# Substitutions at the interface between a minibinder and a UTRA domain protein

The surface covered by the binder consisted mostly of β-strands and the loops adjoining them. It belonged to a UTRA domain protein from Actinomycetes, and it presented a band of hydrophobic side chains bordered by charged ones, with segments from near both ends of the target chain running alongside. The binder, a miniprotein of 65 residues, laid its helix across this band and met the flanking segments with its first and third strands.

Target sequence: MAELVGLPTRLHIGGHTSDTRVLGTSRRPATAAERAALEIAEGAEVFDVRRLRYADGVPLSVDTAYFPAELVPDLLEQPLGGSLYELCQVRYGLQADSSTETIEVVSANPREAEWLDVPHRRPLLAITRVTRNTDGRPFEFSYDLFRADRVRLTATMTSAVAQESRGVDGKVERVVSRLAAHRRPDDTLLA

Starting design: MKKIEYVKIDLDFGSDDKQFTRNVALVAAALVAEELRKKDPELEEVIAEVKVSDGGTFRFAVELQ

This is the structural model for those sequences.
Amino acid sequence: MAELVGLPTRLHIGGHTSDTRVLGTSRRPATAAERAALEIAEGAEVFDVRRLRYADGVPLSVDTAYFPAELVPDLLEQPLGGSLYELCQVRYGLQADSSTETIEVVSANPREAEWLDVPHRRPLLAITRVTRNTDGRPFEFSYDLFRADRVRLTATMTSAVAQESRGVDGKVERVVSRLAAHRRPDDTLLA
Amino acid sequence: MKKIEYVKIDLDFGSDDKQFTRNVALVAAALVAEELRKKDPELEEVIAEVKVSDGGTFRFAVELQ
Repeated sequence: MAELVGLPTRLHIGGHTSDTRVLGTSRRPATAAERAALEIAEGAEVFDVRRLRYADGVPLSVDTAYFPAELVPDLLEQPLGGSLYELCQVRYGLQADSSTETIEVVSANPREAEWLDVPHRRPLLAITRVTRNTDGRPFEFSYDLFRADRVRLTATMTSAVAQESRGVDGKVERVVSRLAAHRRPDDTLLA
Repeated sequence: MKKIEYVKIDLDFGSDDKQFTRNVALVAAALVAEELRKKDPELEEVIAEVKVSDGGTFRFAVELQ
């Protein structure tokens, strides 16, 4: 049985505009995790770009993107309020070809809570992504935090069809979900 | 043998930033996949086709860990 039952209306976030505020930027040596994700050498630098994303004036996500500085040397001199992928493609010839993504639940820290206008420790949905250029080289590592309390989904499910890439147009992008691994404080009390 | 389910999701969201729209679509796909797993604990993967109200369509293979 694979039908979703009881989900209400379609998700509606922002009917007219999204907006972006650049919270901060830096150039610095990459951390070990950033080096592993971006496949760059010890001592290599990254640009760190953090942005607050809005839908119709409401904070929706805080996105932190890391780029190898050698691939995007003047990135921080560019306007950063628009599409960073379009900027990467147009200015640096870096085209997003594939990505690997994981989604999990984390707790908002005080800064994240303030930026997103949520209570401290509010559960957030964290997407971790590594994006590769057409030559297979990673050019972006990102960590994007979404408010879970502004997302309401409605889905119509068809349980009877197994489809292996038959007639599906466009790329199917692989995502690892670790949402079930998050332990809510009350889960053990329901036993 | 991997147990796979296929779903179609209508997402009512608008943005002129395609990557941001894709992030919202990914969130939708992952949440639907986890609801499906609650009903079928043997489910290992969900192939989600997310149609966004501005006409874009995104497709995810959500591996449930």

All structures and judgements of binding described here came from computation, and none from experiment. Each variant was made from the current lead, the best design up to that point, and was compared with it.

## The central helix and its flanking strands

The substitution L26A gave a poorer predicted binder than the starting design. In the binder's helix, L26 had rested against target I103, I127 and V175 and the side chain of target E101. With alanine there, the binder could not be placed reliably on the target. A single methyl group probably left too much of this largely hydrophobic site unfilled, and leucine was retained.

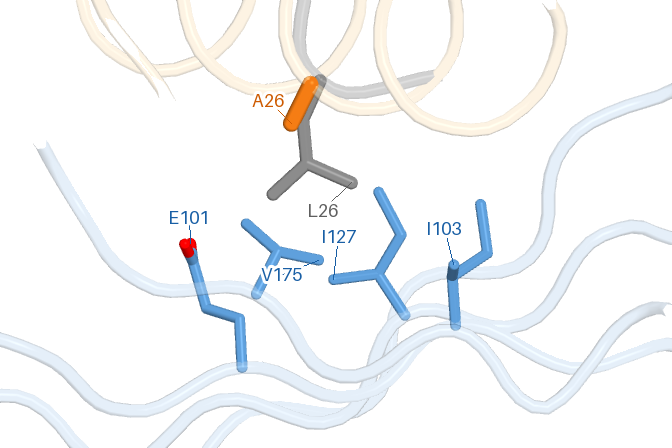
L26A laid onto the earlier pose beside target E101, I103, I127 and V175, with the old side chain gray, the new one orange and target residues blue. Only one of the repeated predictions is pictured each time, with dashes for its possible hydrogen bonds; the text goes by what most predictions agree on, which may be fewer bonds.

D12K, in the first strand, made neither a better nor a poorer predicted binder. The aspartate had formed backbone hydrogen bonds with target L11 and I13, and had both touched and hydrogen-bonded to target H12. Lysine lost these contacts and brought its positive charge near target R10, while binder R59 let go of target D169. These apparently unfavorable changes did not explain the level result. The starting design remained the current lead.

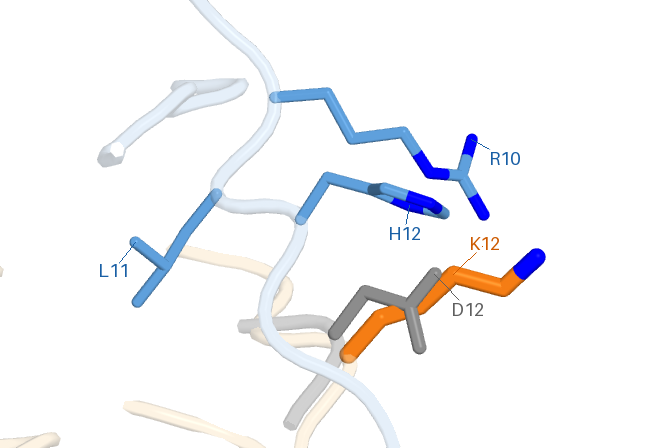
D12K with target R10, L11 and H12.

With L26F, the design became a better predicted binder. Phenylalanine kept all of the leucine's neighbors and also reached target T102, suggesting that the larger ring filled the site more completely. Elsewhere, binder D17 gained a salt bridge to target R51, binder D12 a hydrogen bond to target H16, and binder V62 a contact with target V175, although some contacts of binder F20, R22 and F60 lapsed. This variant became the current lead.

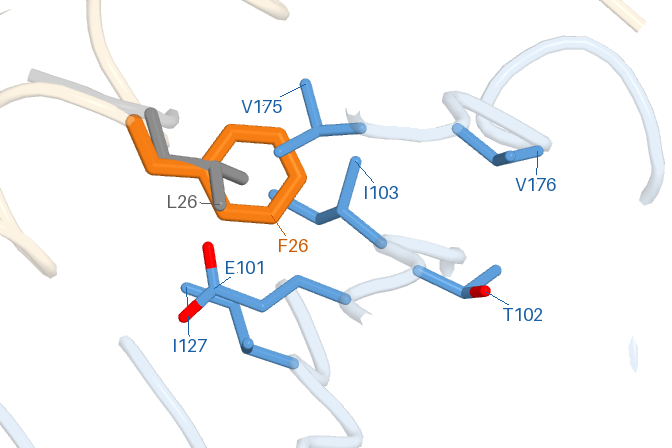
L26F among target E101, T102, I103, I127, V175 and V176.

Combining F26L with Q65E produced a poorer predicted binder. At the binder's C-terminus, glutamate preserved the backbone pairing with target S177 and turned a hydrogen bond with target R178 into a salt bridge. Leucine at position 26 gave up target T102, and binder V62 no longer met target V175. Since phenylalanine had already outperformed leucine alone, the reversion was the likelier cause, though the separate effect of Q65E was unknown. Neither substitution was kept.

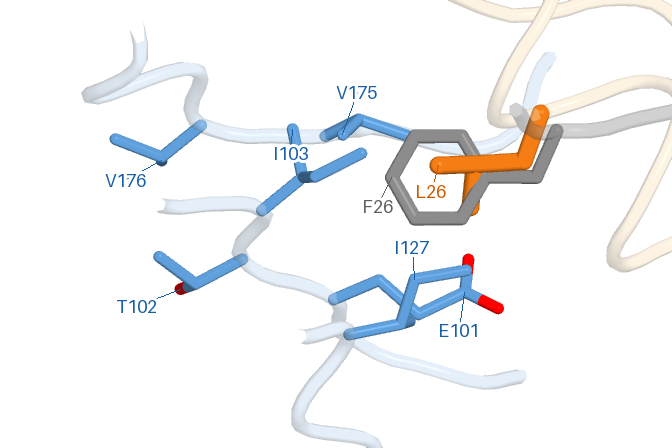
F26L among target E101, T102, I103, I127, V175 and V176.

The F26H variant was a poorer predicted binder than the current lead. Histidine made a hydrogen bond to target E101 and still touched target I127 and V175, but it lost target T102 and I103. A smaller, more polar ring seemed to suit the site less well, even with a hydrogen-bonding partner available. Phenylalanine stayed.

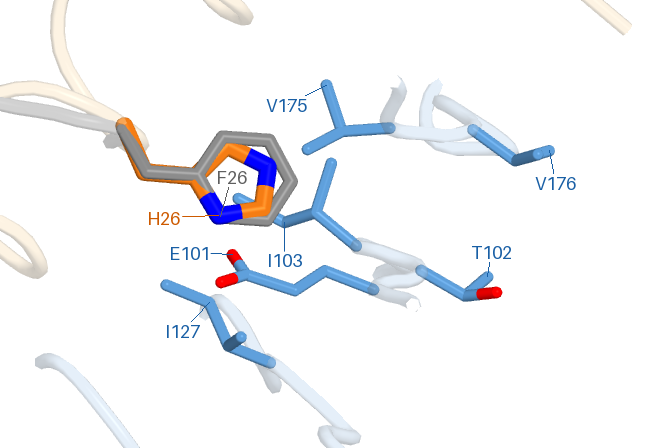
F26H with target E101, T102, I103, I127, V175 and V176.

## The first strand and the ends of the helix

L11F and Q19F together yielded a poorer predicted binder. In the first strand, binder L11 had lain against target L11 and I13, whereas phenylalanine met only target L11. Near the start of the helix, F19 kept the glutamine's contact with target Y85 without finding a new partner. Among other shifts, the salt bridge from binder D17 to target R51 disappeared. Either ring may have fitted awkwardly, but their effects could not be separated, and both were discarded.

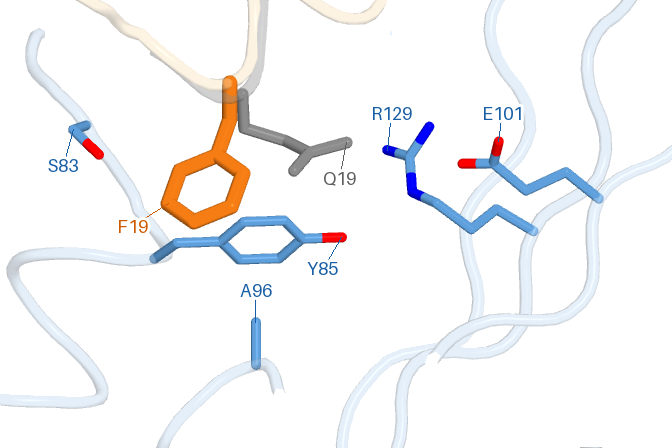
Q19F with target S83, Y85, A96, E101 and R129.

A better predicted binder resulted from I9T, also in the first strand. Isoleucine had only grazed target L11, and threonine lay just as lightly along target P8, T9, R10 and L11. Binder N23 meanwhile lost its packing against target I127 and F146. Threonine is well suited to strands and tolerates exposure to water better than isoleucine, which may have helped, but the contacts offered no clear explanation. The variant became the current lead, carrying T9 and F26.

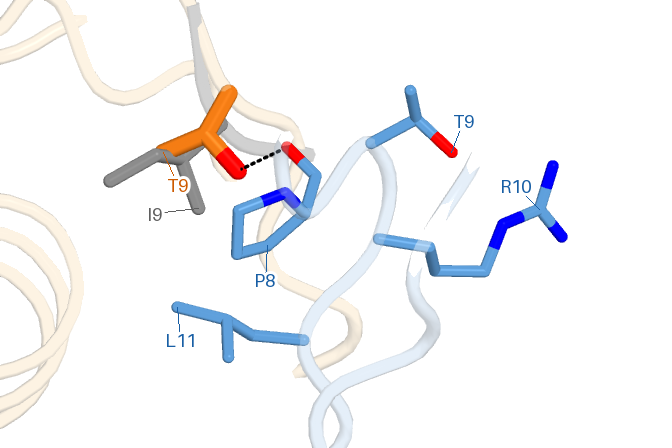
I9T alongside target P8, T9, R10 and L11.

The pair E34K and E45S made a far poorer predicted binder. Toward the end of the helix, binder E34 had hydrogen-bonded to target S177 and touched target L179, while binder E45 in the second strand had formed a salt bridge with target R174. No dependable model of the new complex emerged. Removing two acids and adding a lysine plausibly disfavored this arginine-rich stretch of the target, although neither substitution could be blamed individually. The current lead was unchanged.

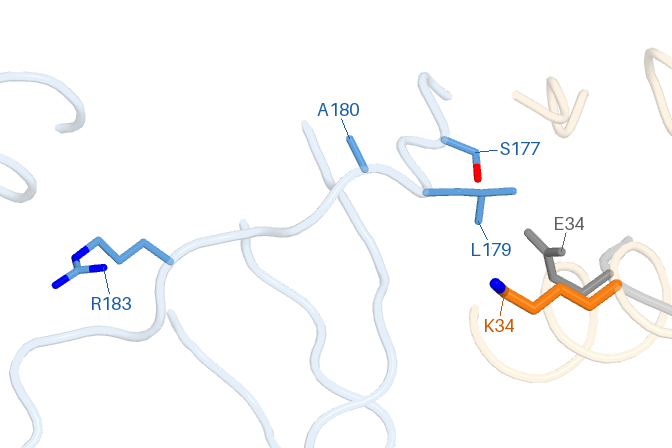
E34K near target S177, L179, A180 and R183.

When G14T was paired with E34D, the result was a better predicted binder. In the loop before the helix, threonine kept the glycine's backbone hydrogen bond with target G15 and added packing against target H16. Aspartate at position 34 stayed against target L179 and exchanged the hydrogen bond to target S177 for a salt bridge with target R183. The first strand also engaged further: binder E5 touched target M157, and binder K8 and T9 hydrogen-bonded to the backbone of target T156 and T154, respectively. Binder F26 lost target T102. Either substitution could have been responsible for the gain, and both were carried into the current lead.

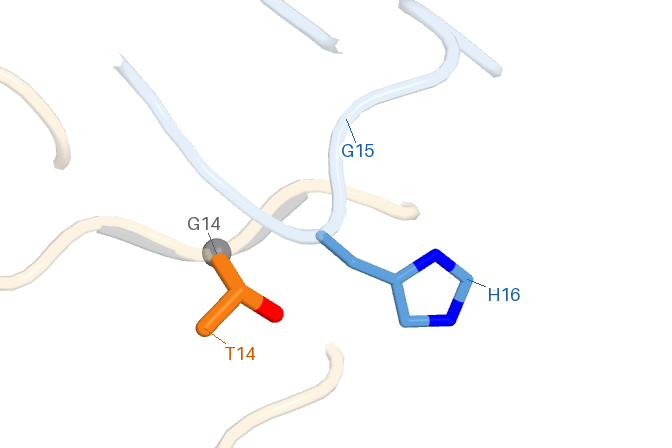
G14T beside target G15 and H16.

## The hydrophobic contacts and the outlying strand positions

L31M left the design about as good a predicted binder as before. From the helix, methionine met target L125 and V151 just as leucine had, consistent with an exchange between nonpolar side chains of similar size. Binder T14 lost its contact with target H16 at no evident cost. The substitution was not adopted.

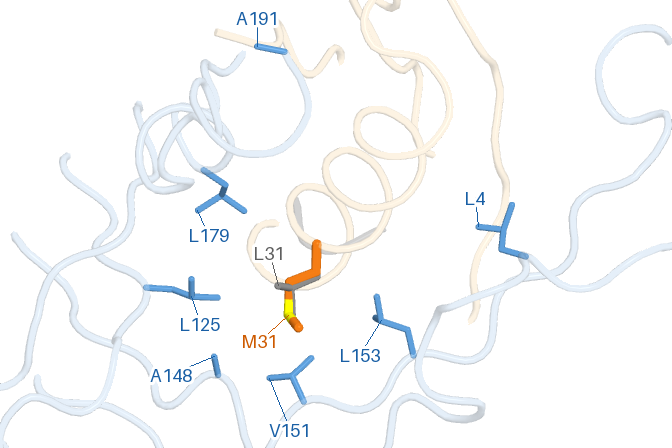
L31M with target residues including L125, A148, V151, L153 and L179.

A variant carrying both L31M and G56E was likewise a comparable predicted binder. Methionine here reached target L190 as well as L125 and V151, while position 56, in the binder's third strand, had no consistent target partner as either glycine or glutamate. The extra contact brought no discernible advantage, and the current lead stood.

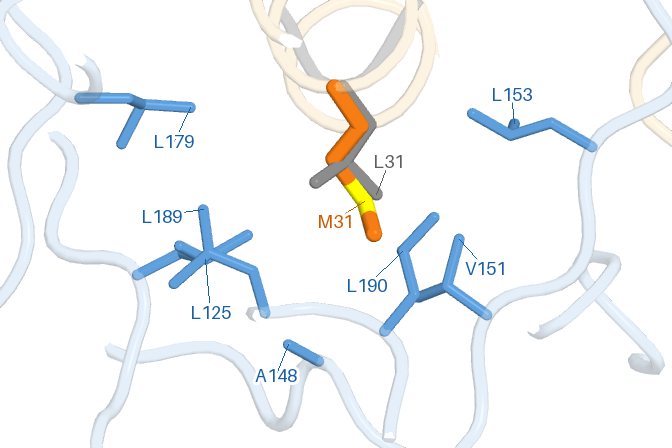
L31M with target residues including L125, V151, L189 and L190.

On its own, G56E gave a predicted binder no better or poorer than the current lead. Neither residue engaged the target in any lasting way, so the added charge probably lay too far from the interface to matter. Glycine was retained.

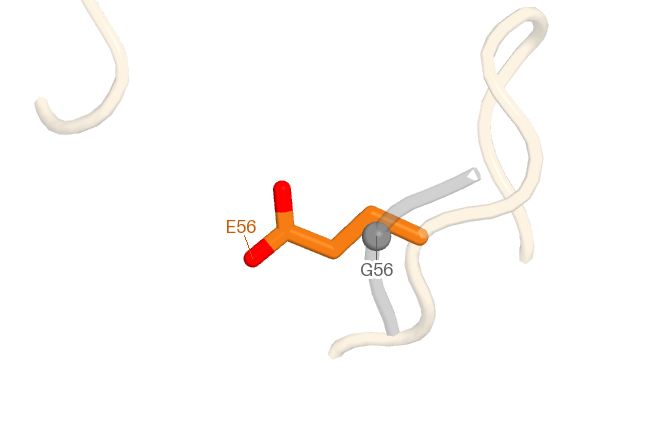
G56E, with no target residue near enough to be drawn.

L11R turned the design into a far poorer predicted binder. The binder's leucine had made a hydrophobic contact with target L11, and with arginine the complex could no longer be modelled with confidence. A long, charged side chain was presumably hard to accommodate against this nonpolar partner. The substitution was dropped.

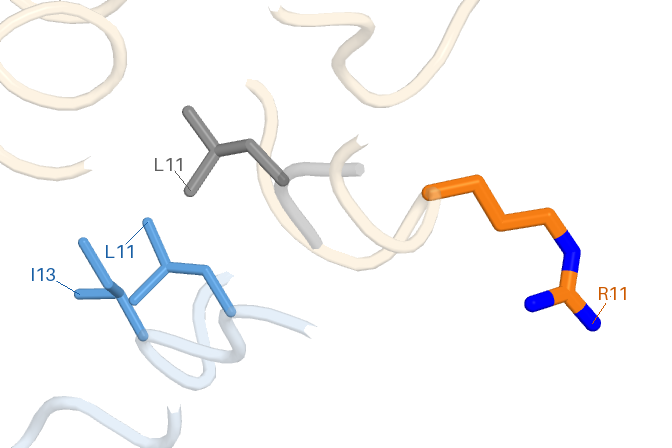
L11R laid onto the earlier pose beside target L11 and I13.

With V52T, in the second strand, the variant was an essentially equivalent predicted binder. Neither valine nor the similarly shaped threonine held a contact with the target. The first strand nevertheless changed partners, as binder E5, K8 and T9 lost their contacts with target M157, T156 and T154, and binder T9 and D10 hydrogen-bonded to the backbone of target T9. The two arrangements may have been of similar worth. Valine stayed in the current lead.

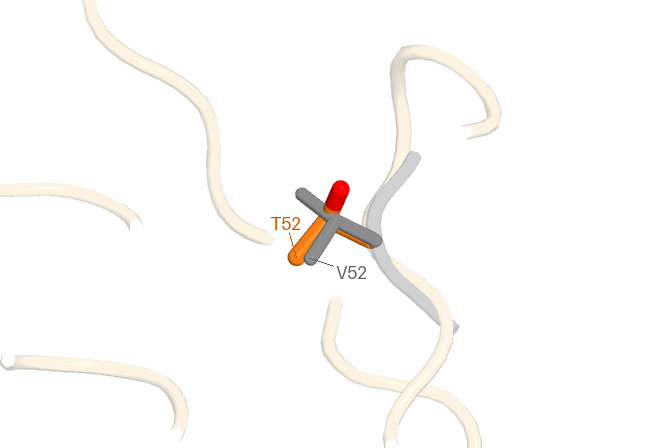
V52T, with no target residue close enough to be shown.

L11A combined with F26M gave a far poorer predicted binder. Binder L11 had covered target L11, and binder F26 had lain against target E101, I103, I127 and V175. The variant settled into no trustworthy binding position, so its contacts could not be compared. Reducing hydrophobic bulk at two separate sites was a reasonable explanation, but the share of each remained unknown, and neither change was carried forward.

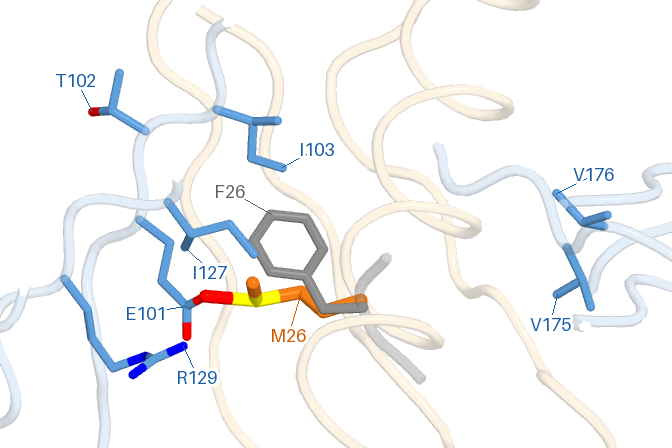
F26M with target residues including E101, I103, I127, R129 and V175.

The variant with Q19M and L31F was a far poorer predicted binder and was set aside. Methionine at position 19 kept the contact with target Y85 and added target R129, while phenylalanine at position 31 met target L125 and V151, as leucine had. The first strand lost its contacts with target T154, T156 and M157, but V52T had lost the same ones without penalty, albeit with replacements. The contacts therefore did not fully account for the decline. Crowding by the ring and loss of the glutamine's polar group were both possible causes.

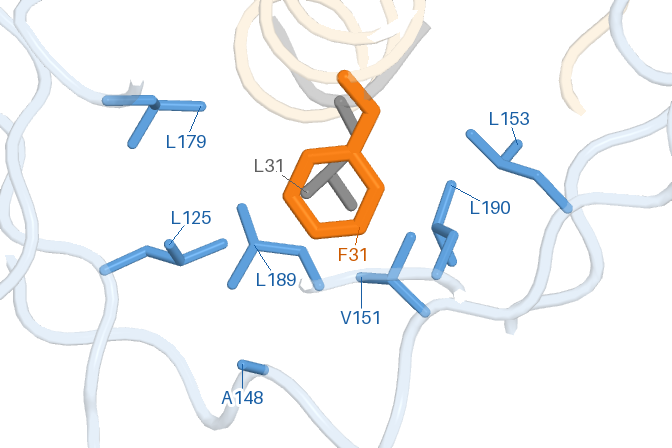
L31F with target residues including L125, A148, V151 and L153.

L11K produced a far poorer predicted binder. In place of a complex in which binder L11 rested on target L11, the modelling found no convincing arrangement. The agreement with L11R suggested that this nonpolar contact did not tolerate a positively charged side chain, and leucine was kept.

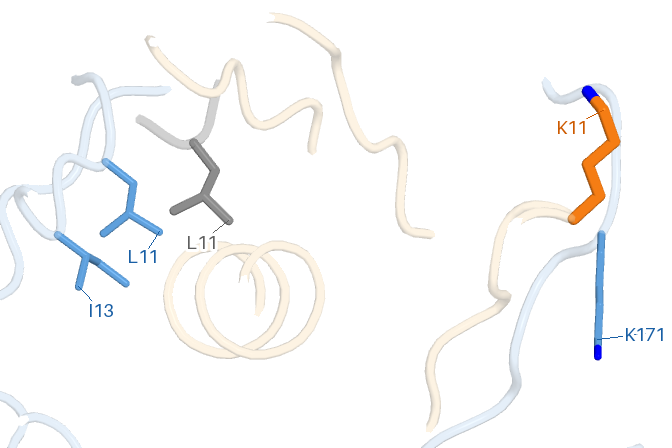
L11K laid onto the earlier pose with target L11, I13 and K171.

## The interface as a whole

The best design overall carried I9T, G14T, L26F and E34D. It was a far better predicted binder than the starting design, and its interface was modelled with confidence.

Final design: MKKIEYVKTDLDFTSDDKQFTRNVAFVAAALVADELRKKDPELEEVIAEVKVSDGGTFRFAVELQ

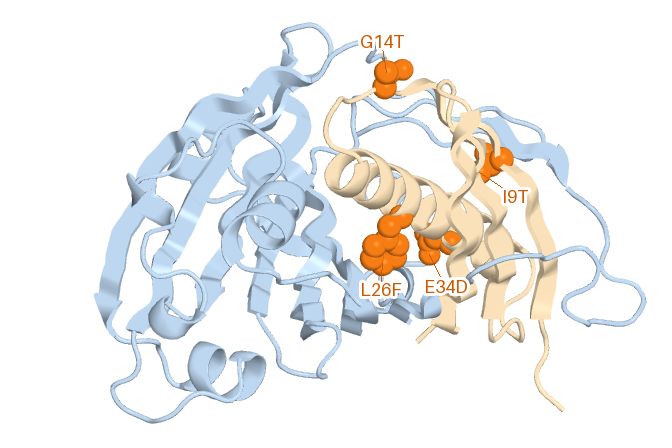
The final complex, with the target pale blue, the binder pale orange and the side chains that differ from the start as orange spheres.

The predictions favored a helix with a substantial hydrophobic face. The clearest preference was at binder position 26, where phenylalanine against target I103, I127 and V175 surpassed leucine and histidine, and alanine fell below leucine. Binder F20, V24 and V27 extended this face over target F146, although they were never varied. Binder position 31 accepted leucine or methionine. In the first strand, the predictions favored leucine at position 11 against target L11, and threonine over isoleucine at position 9.

Around this core, the favored design met target arginines with acidic side chains: binder D17 paired with target R53, binder D34 with target R183, and binder E45 with target R174. Support for D34 was shared with binder T14, since the two arrived together. Binder R22 and N23 supplied further polar contacts, and the backbone of binder R59, A61, E63 and Q65 paired with the target strand from E173 to S177.

The predictions argued against a small or polar residue at binder position 26 and a positive charge at position 11. They also disfavored the joint loss of the acids at positions 34 and 45, and both combinations that replaced binder Q19 while adding a phenylalanine at position 11 or 31. The substitutions tried at binder positions 12, 52 and 56 made little difference. Overall, the modelled target favored well-fitted nonpolar side chains on its hydrophobic patches, acidic partners for its arginines, and backbone pairing along its exposed strand.